Researcher: A phenylalanine on one helix of our target, a LysR substrate-binding domain-containing protein from Eubacteriales, lies amid methionines and other aromatics, beside an exposed strand. We start with a 69-residue minibinder.

Target: MLPYKHIVYRHILYEPFYLCVPRTHPLAYQDKRAPENYPEISLTEFKDDLFTLVRRTSTLRAVIDRLFVKAGFKPKLLFESISMRTMQRLAANGQCCSIIPRYYAIEDDDVAYFTLGPESYWELSTAYAKNHYINAAMETFIRMAADYWLAHPYIEY

Starting binder: MVGVAVALRDKDDPDIVVFYLRHGGKILVFRYNEKTGEASLREVDVDDDDIDIDEVFSSSDEEIFFEVR

Folding the sequences together gives this model.
Amino acid sequence: MLPYKHIVYRHILYEPFYLCVPRTHPLAYQDKRAPENYPEISLTEFKDDLFTLVRRTSTLRAVIDRLFVKAGFKPKLLFESISMRTMQRLAANGQCCSIIPRYYAIEDDDVAYFTLGPESYWELSTAYAKNHYINAAMETFIRMAADYWLAHPYIEY
Amino acid sequence: MVGVAVALRDKDDPDIVVFYLRHGGKILVFRYNEKTGEASLREVDVDDDDIDIDEVFSSSDEEIFFEVR
């Protein structure tokens, strides 16, 4: 009989989702903005728009779905993707809107990014099986990994 | 999922634990000396010839996940 495992979760950061809107969309701002200046918008403004969203097998999709539930509508889907890059590229090409984590929201002249308010965050955590002892090696590793992610807020392709 | 890591004891130095963290096409290699408390980080590409990814990640029963909660 295998021993029972307890899972330990440790918080690393909260990260926002951004709404990706084609620059050609009527509500898209036209000036170039730094991420700290992305405007907030209600998701309900896009209820008639076509969306591409991450596939339902992603744990991020559950968080995104709750945003639509709170907004009170179901999105019209063009496509479901496993690739955040593909979703961002489809928006840049004018084909749909999408919702992606900040990590993937690289600057693009063809996309206007919007924030979606204080409930549009997801939590990055480390998860591991509790062993009998938490040692200094594990503690140091987790801290150094967390510091790495905080120092690298955007994906580099 | 954002990343997954495994920990392996160094074959030549019993005081050293090495954590291999796989993330976004890269391997982060953390070395920790349990005797001195010294730690270091090195970033390598997943296709680096110096690291056998399949061997490293098949060698440990304990995985550490970095994921959505």

Modeller: That is Phe141. All structures and outcomes here are computed, with no laboratory measurement behind them. Residues numbered above 69 are the target's, and lower ones are the binder's unless I say otherwise.

Researcher: What about alanine in place of Lys26, histidine in place of Glu34, valine in place of Ser40 and tyrosine in place of Phe65?

Modeller: Predicted affinity falls sharply, and no reliable complex emerges. Phe65 paired its backbone with Ala127, while the others only grazed the target, so contacts don't explain the loss.

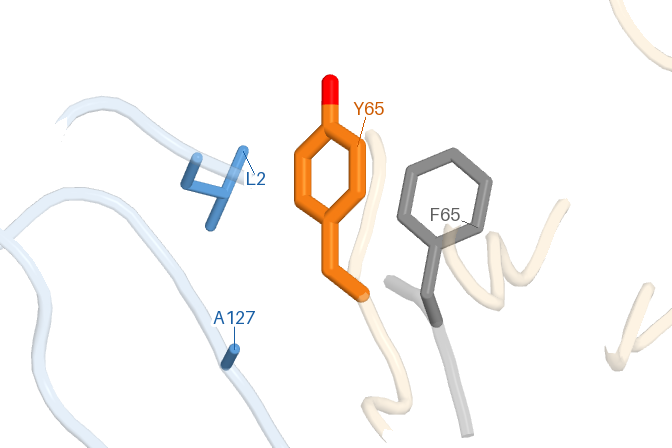
Tyrosine in place of Phe65 near target Leu2 and Ala127, with the old side chain gray, the new orange and the target blue. Each close-up shows one of several predicted models, with close polar atoms joined by dashes; some don't hold up in repeat predictions, and the text doesn't count them.

Researcher: Glycine in place of Ala5, histidine in place of Glu43 and glutamine in place of Glu62?

Modeller: Predicted affinity is lower. His43 keeps the hydrogen bond to Tyr148, but Gly5 loses alanine's contact with Phe141, as do Leu21 and Ile64. Glycine also tends to destabilize strands, which may contribute.

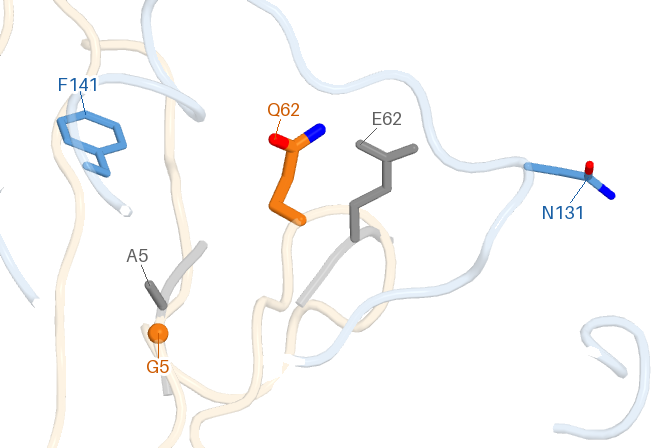
Glutamine in place of Glu62 and glycine in place of Ala5, with Asn131 and Phe141.

Researcher: Isoleucine in place of Val2, leucine in place of Phe30 and glutamine in place of Glu67?

Modeller: Predicted affinity falls steeply, leaving the binder's placement uncertain. Val2 lay against Trp122, Leu124 and Trp149, Phe30 against Phe141, and Glu67 paired with Ser125. Any of these substitutions could be responsible.

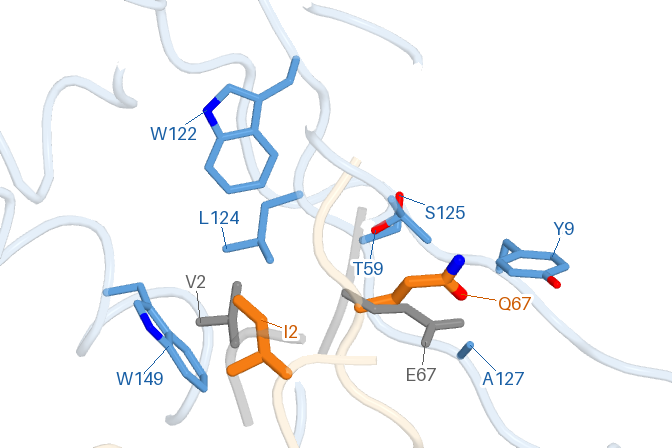
Glutamine in place of Glu67 and isoleucine in place of Val2, overlaid on the earlier pose near Trp122, Ser125 and Trp149.

Researcher: Leucine in place of Lys26, histidine in place of Glu43 and methionine in place of Phe66?

Modeller: Predicted affinity is far lower, without a trustworthy pose. Phe66 sat among target Ile12, Thr126, Phe141, Ala145 and Trp149. Flexible methionine may fill that pocket less well than a flat ring.

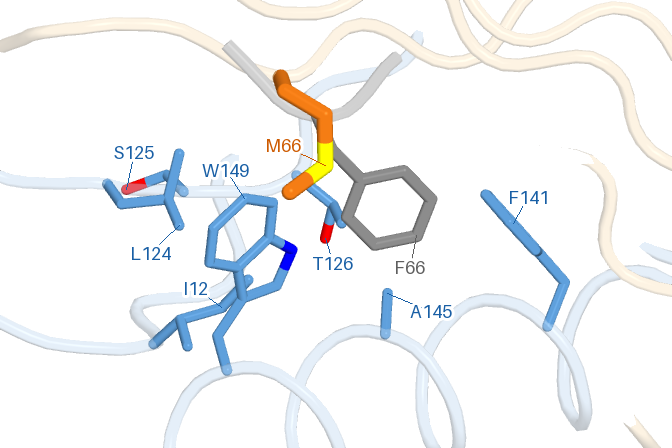
Methionine in place of Phe66, with target Ile12, Phe141 and Trp149.

Researcher: Tyrosine in place of Phe65 and proline in place of Val68?

Modeller: Predicted affinity holds about level, so the starting binder remains the working design. Tyr65 still pairs with Ala127, and Pro68 takes over valine's contacts with target Thr59, Leu60 and Trp122. Tyr65 alone therefore seems unlikely to explain the first mutant.

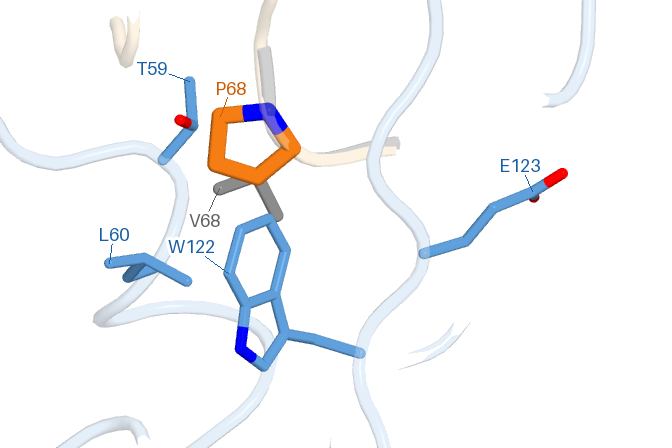
Proline in place of Val68, with target Thr59, Leu60 and Trp122.

Researcher: Glutamate in place of Val2, leucine in place of Phe19 and isoleucine in place of Phe30?

Modeller: Predicted affinity falls. Glu2 leaves the tryptophans to hydrogen-bond with target Ser58, as a charge might on meeting a greasy patch. Leu19 keeps Phe141 but loses Ala137 and Met138, and Ile30 loses Ala145.

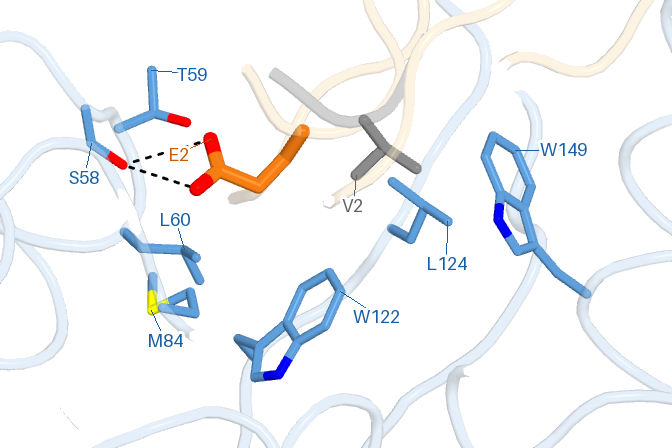
Glutamate in place of Val2, with target Ser58, Leu60, Trp122 and Trp149.

Researcher: Serine in place of both Glu43 and Glu67, tyrosine in place of Phe65 and leucine in place of Val68?

Modeller: Predicted affinity is much lower, and the complex is uncertain. Glu43 bonded to Tyr148, while the other positions line the strand that pairs with the target. I can't separate their effects.

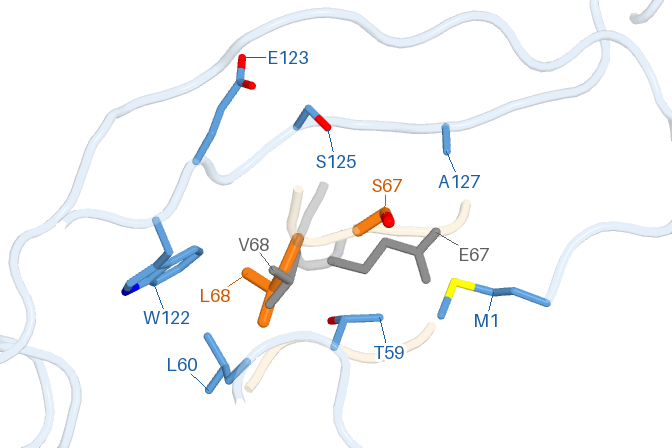
Leucine in place of Val68 and serine in place of Glu67, with Trp122, Ser125 and Ala127.

Researcher: Alanine in place of Ser60, isoleucine in place of Glu63 and valine in place of Glu67?

Modeller: Predicted affinity rises, making this the working design. Val67 keeps the backbone pairing and adds side-chain contact with target Tyr9 and Ser125. Ala60 and Ile63 make no lasting contact, though isoleucine, like valine, favors strands and may steady this edge.

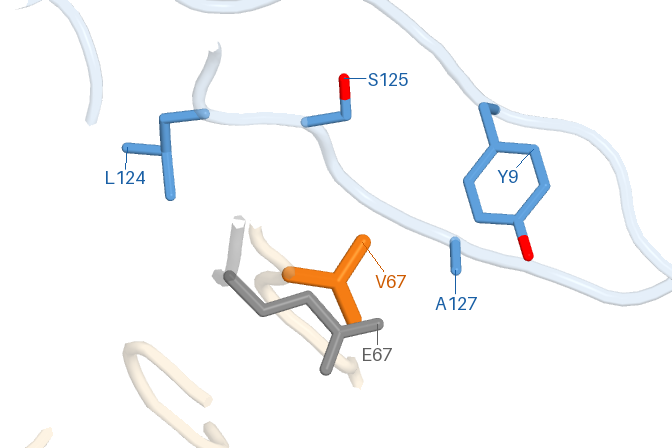
Valine in place of Glu67, with target Tyr9, Ser125 and Ala127.

Researcher: Glutamate in place of Ala5, arginine in place of Tyr32, methionine in place of Ile64 and alanine in place of Phe66?

Modeller: Predicted affinity falls a long way, with no dependable pose. Ala5, Ile64 and Phe66 all touched Phe141, and Tyr32 covered Ala136, Ala137 and Thr140. Adding charges while emptying a pocket probably suits this nonpolar face badly.

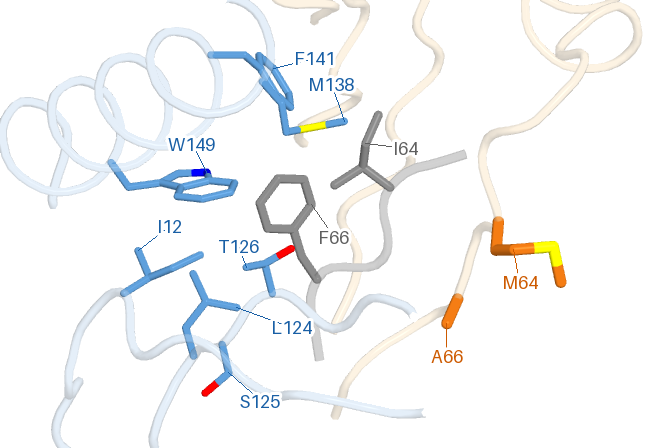
Alanine in place of Phe66 and methionine in place of Ile64, overlaid on the earlier pose near Met138, Phe141 and Trp149.

Researcher: Phenylalanine in place of Tyr32 and leucine in place of Val68?

Modeller: Predicted affinity is far lower. Phe32 keeps tyrosine's contacts, and Leu68 reaches further, to Leu124. The bond from Phe65 to Thr126 disappears, so leucine may nudge the strand, but the contacts hardly explain so large a loss.

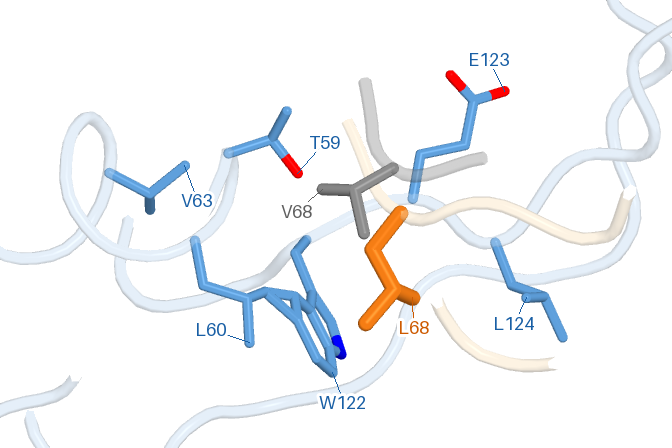
Leucine in place of Val68, with target Thr59, Leu60, Trp122 and Leu124.

Researcher: Glutamine in place of Glu62 and tyrosine in place of Phe65?

Modeller: Predicted affinity is higher, and both carry forward. Glu62 bonded to His132, whereas Gln62 bonds to Asn131 and the Ala129 backbone and rests against Ile134 and Met138. An amide can donate to a carbonyl, which glutamate cannot. Both substitutions appeared in weaker-predicted mutants, so context seems to matter.

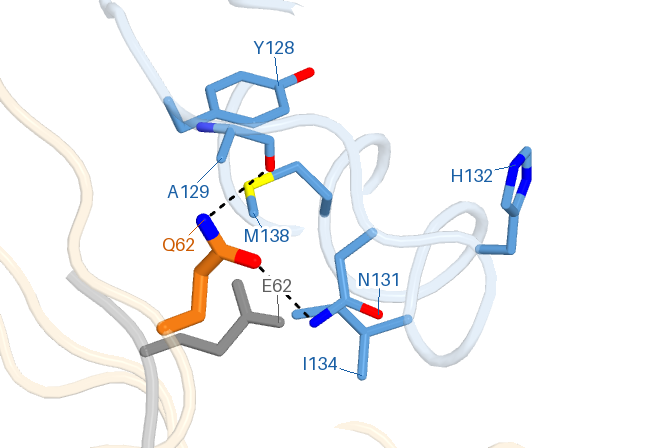
Glutamine in place of Glu62, with Ala129, Asn131, Ile134 and Met138.

Researcher: Tyrosine in place of Phe19, glutamine in place of Glu34 and phenylalanine in place of Tyr65?

Modeller: Predicted affinity falls markedly. Tyr19 keeps the ring's contacts and bonds to the Met138 backbone, but Gln62 loses its hydrogen bonds. Gln34 drifts off the target, and Phe65 pairs as before. Accommodating the hydroxyl may displace the binder.

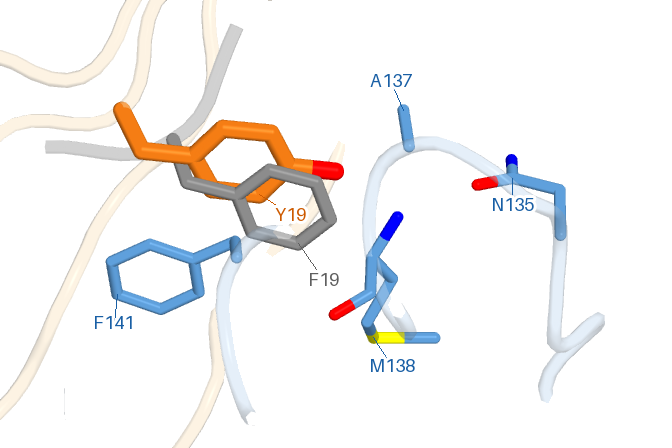
Tyrosine in place of Phe19, with Ala137, Met138 and Phe141.

Researcher: Glutamine in place of Met1 and lysine in place of Leu41?

Modeller: Predicted affinity is lower. Position 1 just brushes target Thr59 either way. Leu41 lay against Tyr148, while Lys41 only skims Met144, and its charge may be unwelcome there.

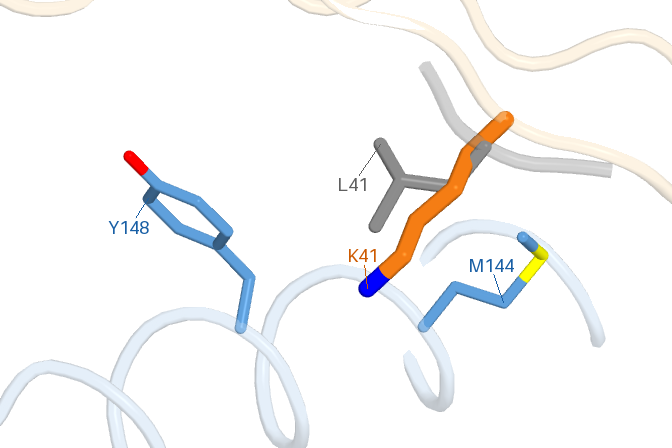
Lysine in place of Leu41, with Met144 and Tyr148.

Researcher: Leucine in place of Val2, arginine in place of both His23 and Gly25, and proline in place of Val68?

Modeller: Predicted affinity rises, and the working design takes all four. Val2 was only grazing Leu124, but Leu2 also reaches Tyr103, Tyr104, Trp122 and Trp149. Arg23 keeps histidine's aromatic neighbors and bonds to the His152 and Tyr154 backbone. Arg25 engages Glu156 and Tyr157, where glycine offered nothing, and Pro68 stays beside Trp122. The wider footprint probably helps, though no substitution is isolated.

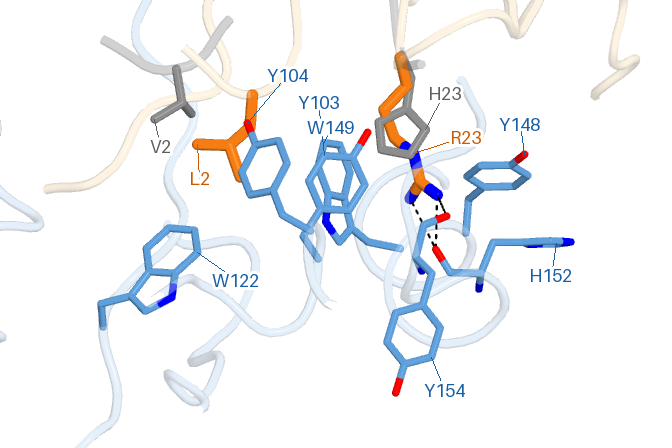
Arginine in place of His23 and leucine in place of Val2, with Tyr103, Trp122, Trp149 and His152.

Researcher: Phenylalanine in place of Leu2 and leucine in place of Phe19?

Modeller: Predicted affinity is much lower. Phe2 gains target Leu60 and Pro101 but loses Trp149. Leu19 again gives up Ala137 and Met138, while Ala5 and Leu21 leave Phe141. That recurring pattern suggests position 19 needs its ring.

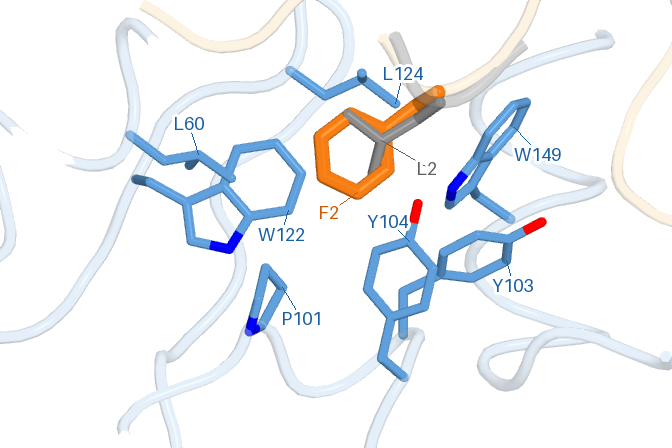
Phenylalanine in place of Leu2, with Pro101, Tyr103, Trp122 and Trp149.

Researcher: Serine in place of Glu34 and tyrosine in place of Pro68?

Modeller: There is a large fall in predicted affinity. Ser34 loses only glancing contacts. Tyr68 abandons target Thr59 and Leu60 for target Glu15, and Leu2 loses Trp122. As with leucine at 68, extra bulk may be the trouble.

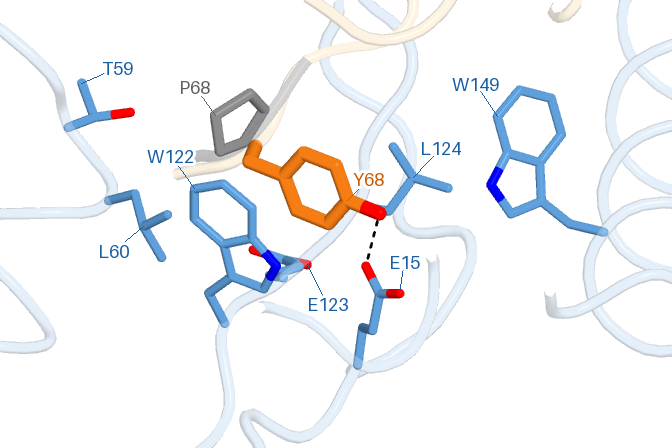
Tyrosine in place of Pro68, with target Glu15, Thr59, Leu60 and Trp122.

Researcher: Tryptophan in place of Arg25, valine in place of Ile63, leucine in place of Tyr65 and glutamine in place of Phe66?

Modeller: Predicted affinity falls heavily. Polar Gln66 leaves the hydrophobic pocket, Leu65 no longer pairs with Ala127, and Trp25 loses Glu156. Position 63 stays peripheral. The paired strand appears to have slipped.

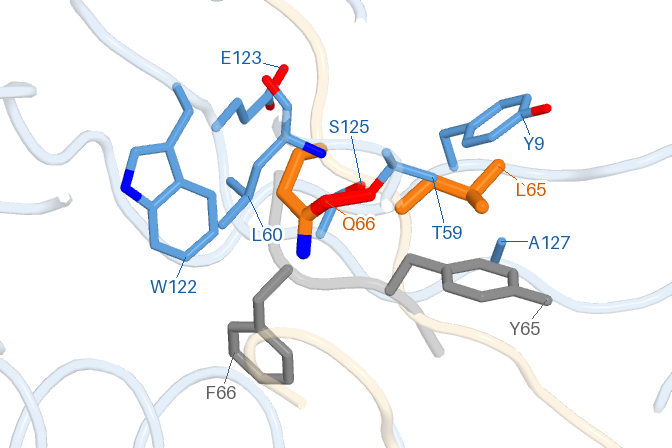
Glutamine in place of Phe66 and leucine in place of Tyr65, with the old binder overlaid on the new pose near Trp122, Ser125 and Ala127.

Researcher: Valine in place of Phe30 and glutamine in place of Leu41?

Modeller: Predicted affinity is higher, so both join the working design. Val30 still touches Phe141 and Met144, and Gln41 settles against Met144, which leucine only grazed. Leu21, Ala39 and Ile64 regain contacts, perhaps because the sheet sits closer. Leucine and isoleucine at 30 accompanied losses, but alongside other substitutions.

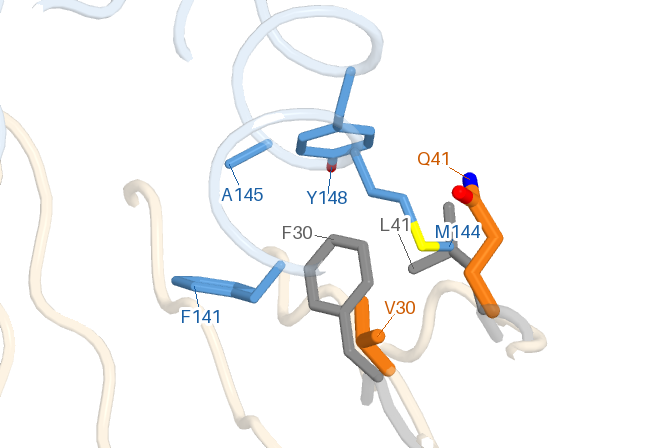
Valine in place of Phe30 and glutamine in place of Leu41, with Phe141, Met144 and Tyr148.

Researcher: Methionine in place of Phe66 and phenylalanine in place of Arg69?

Modeller: Predicted affinity falls. Phe69 preserves the backbone pairing with Glu123 and the contact with target Tyr9. Met66 stays in the pocket but misses Phe141 and Ala145, making it the likelier cause.

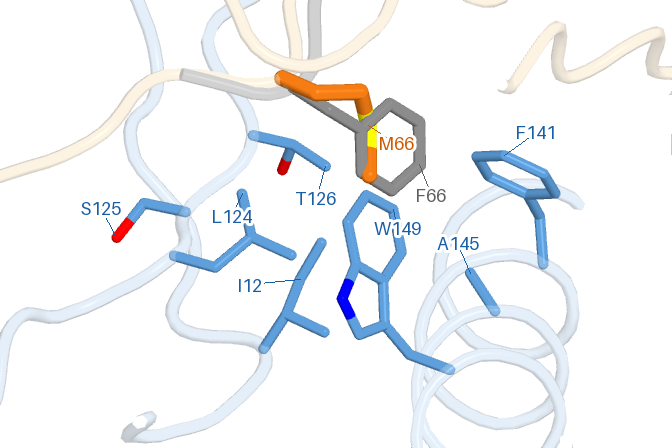
Methionine in place of Phe66, with target Ile12, Phe141, Ala145 and Trp149.

Researcher: Which design comes out best?

Modeller: The one that gained Val30 and Gln41. Its modelled interface is confident, and its predicted affinity is far higher than the starting binder's.

Final binder: MLGVAVALRDKDDPDIVVFYLRRGRKILVVRYNEKTGEASQREVDVDDDDIDIDEVFSSADQIIYFVPR

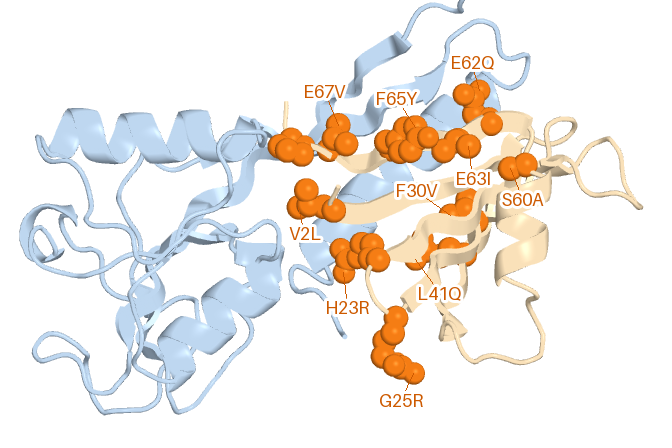
The final complex, with the target pale blue, the binder pale orange and side chains differing from the start as orange spheres.

Researcher: What does this target want?

Modeller: The predictions favor a binder strand paired with Glu123, Ser125 and Ala127, carrying Phe66 in the hydrophobic pocket, valine at 67 and compact proline or valine at 68. Around Phe141 they favor nonpolar Ala5, Phe19, Leu21, Val30 and Ile64. Leu2 suits the aromatic cluster, arginines at 23 and 25 reach the target's tail, and neutral glutamines fit the rim at 41 and 62. Since substitutions came in groups, these preferences are inferred. The predictions argue against charges on the nonpolar face, bulk at 68, and replacing either Phe19 or Phe66.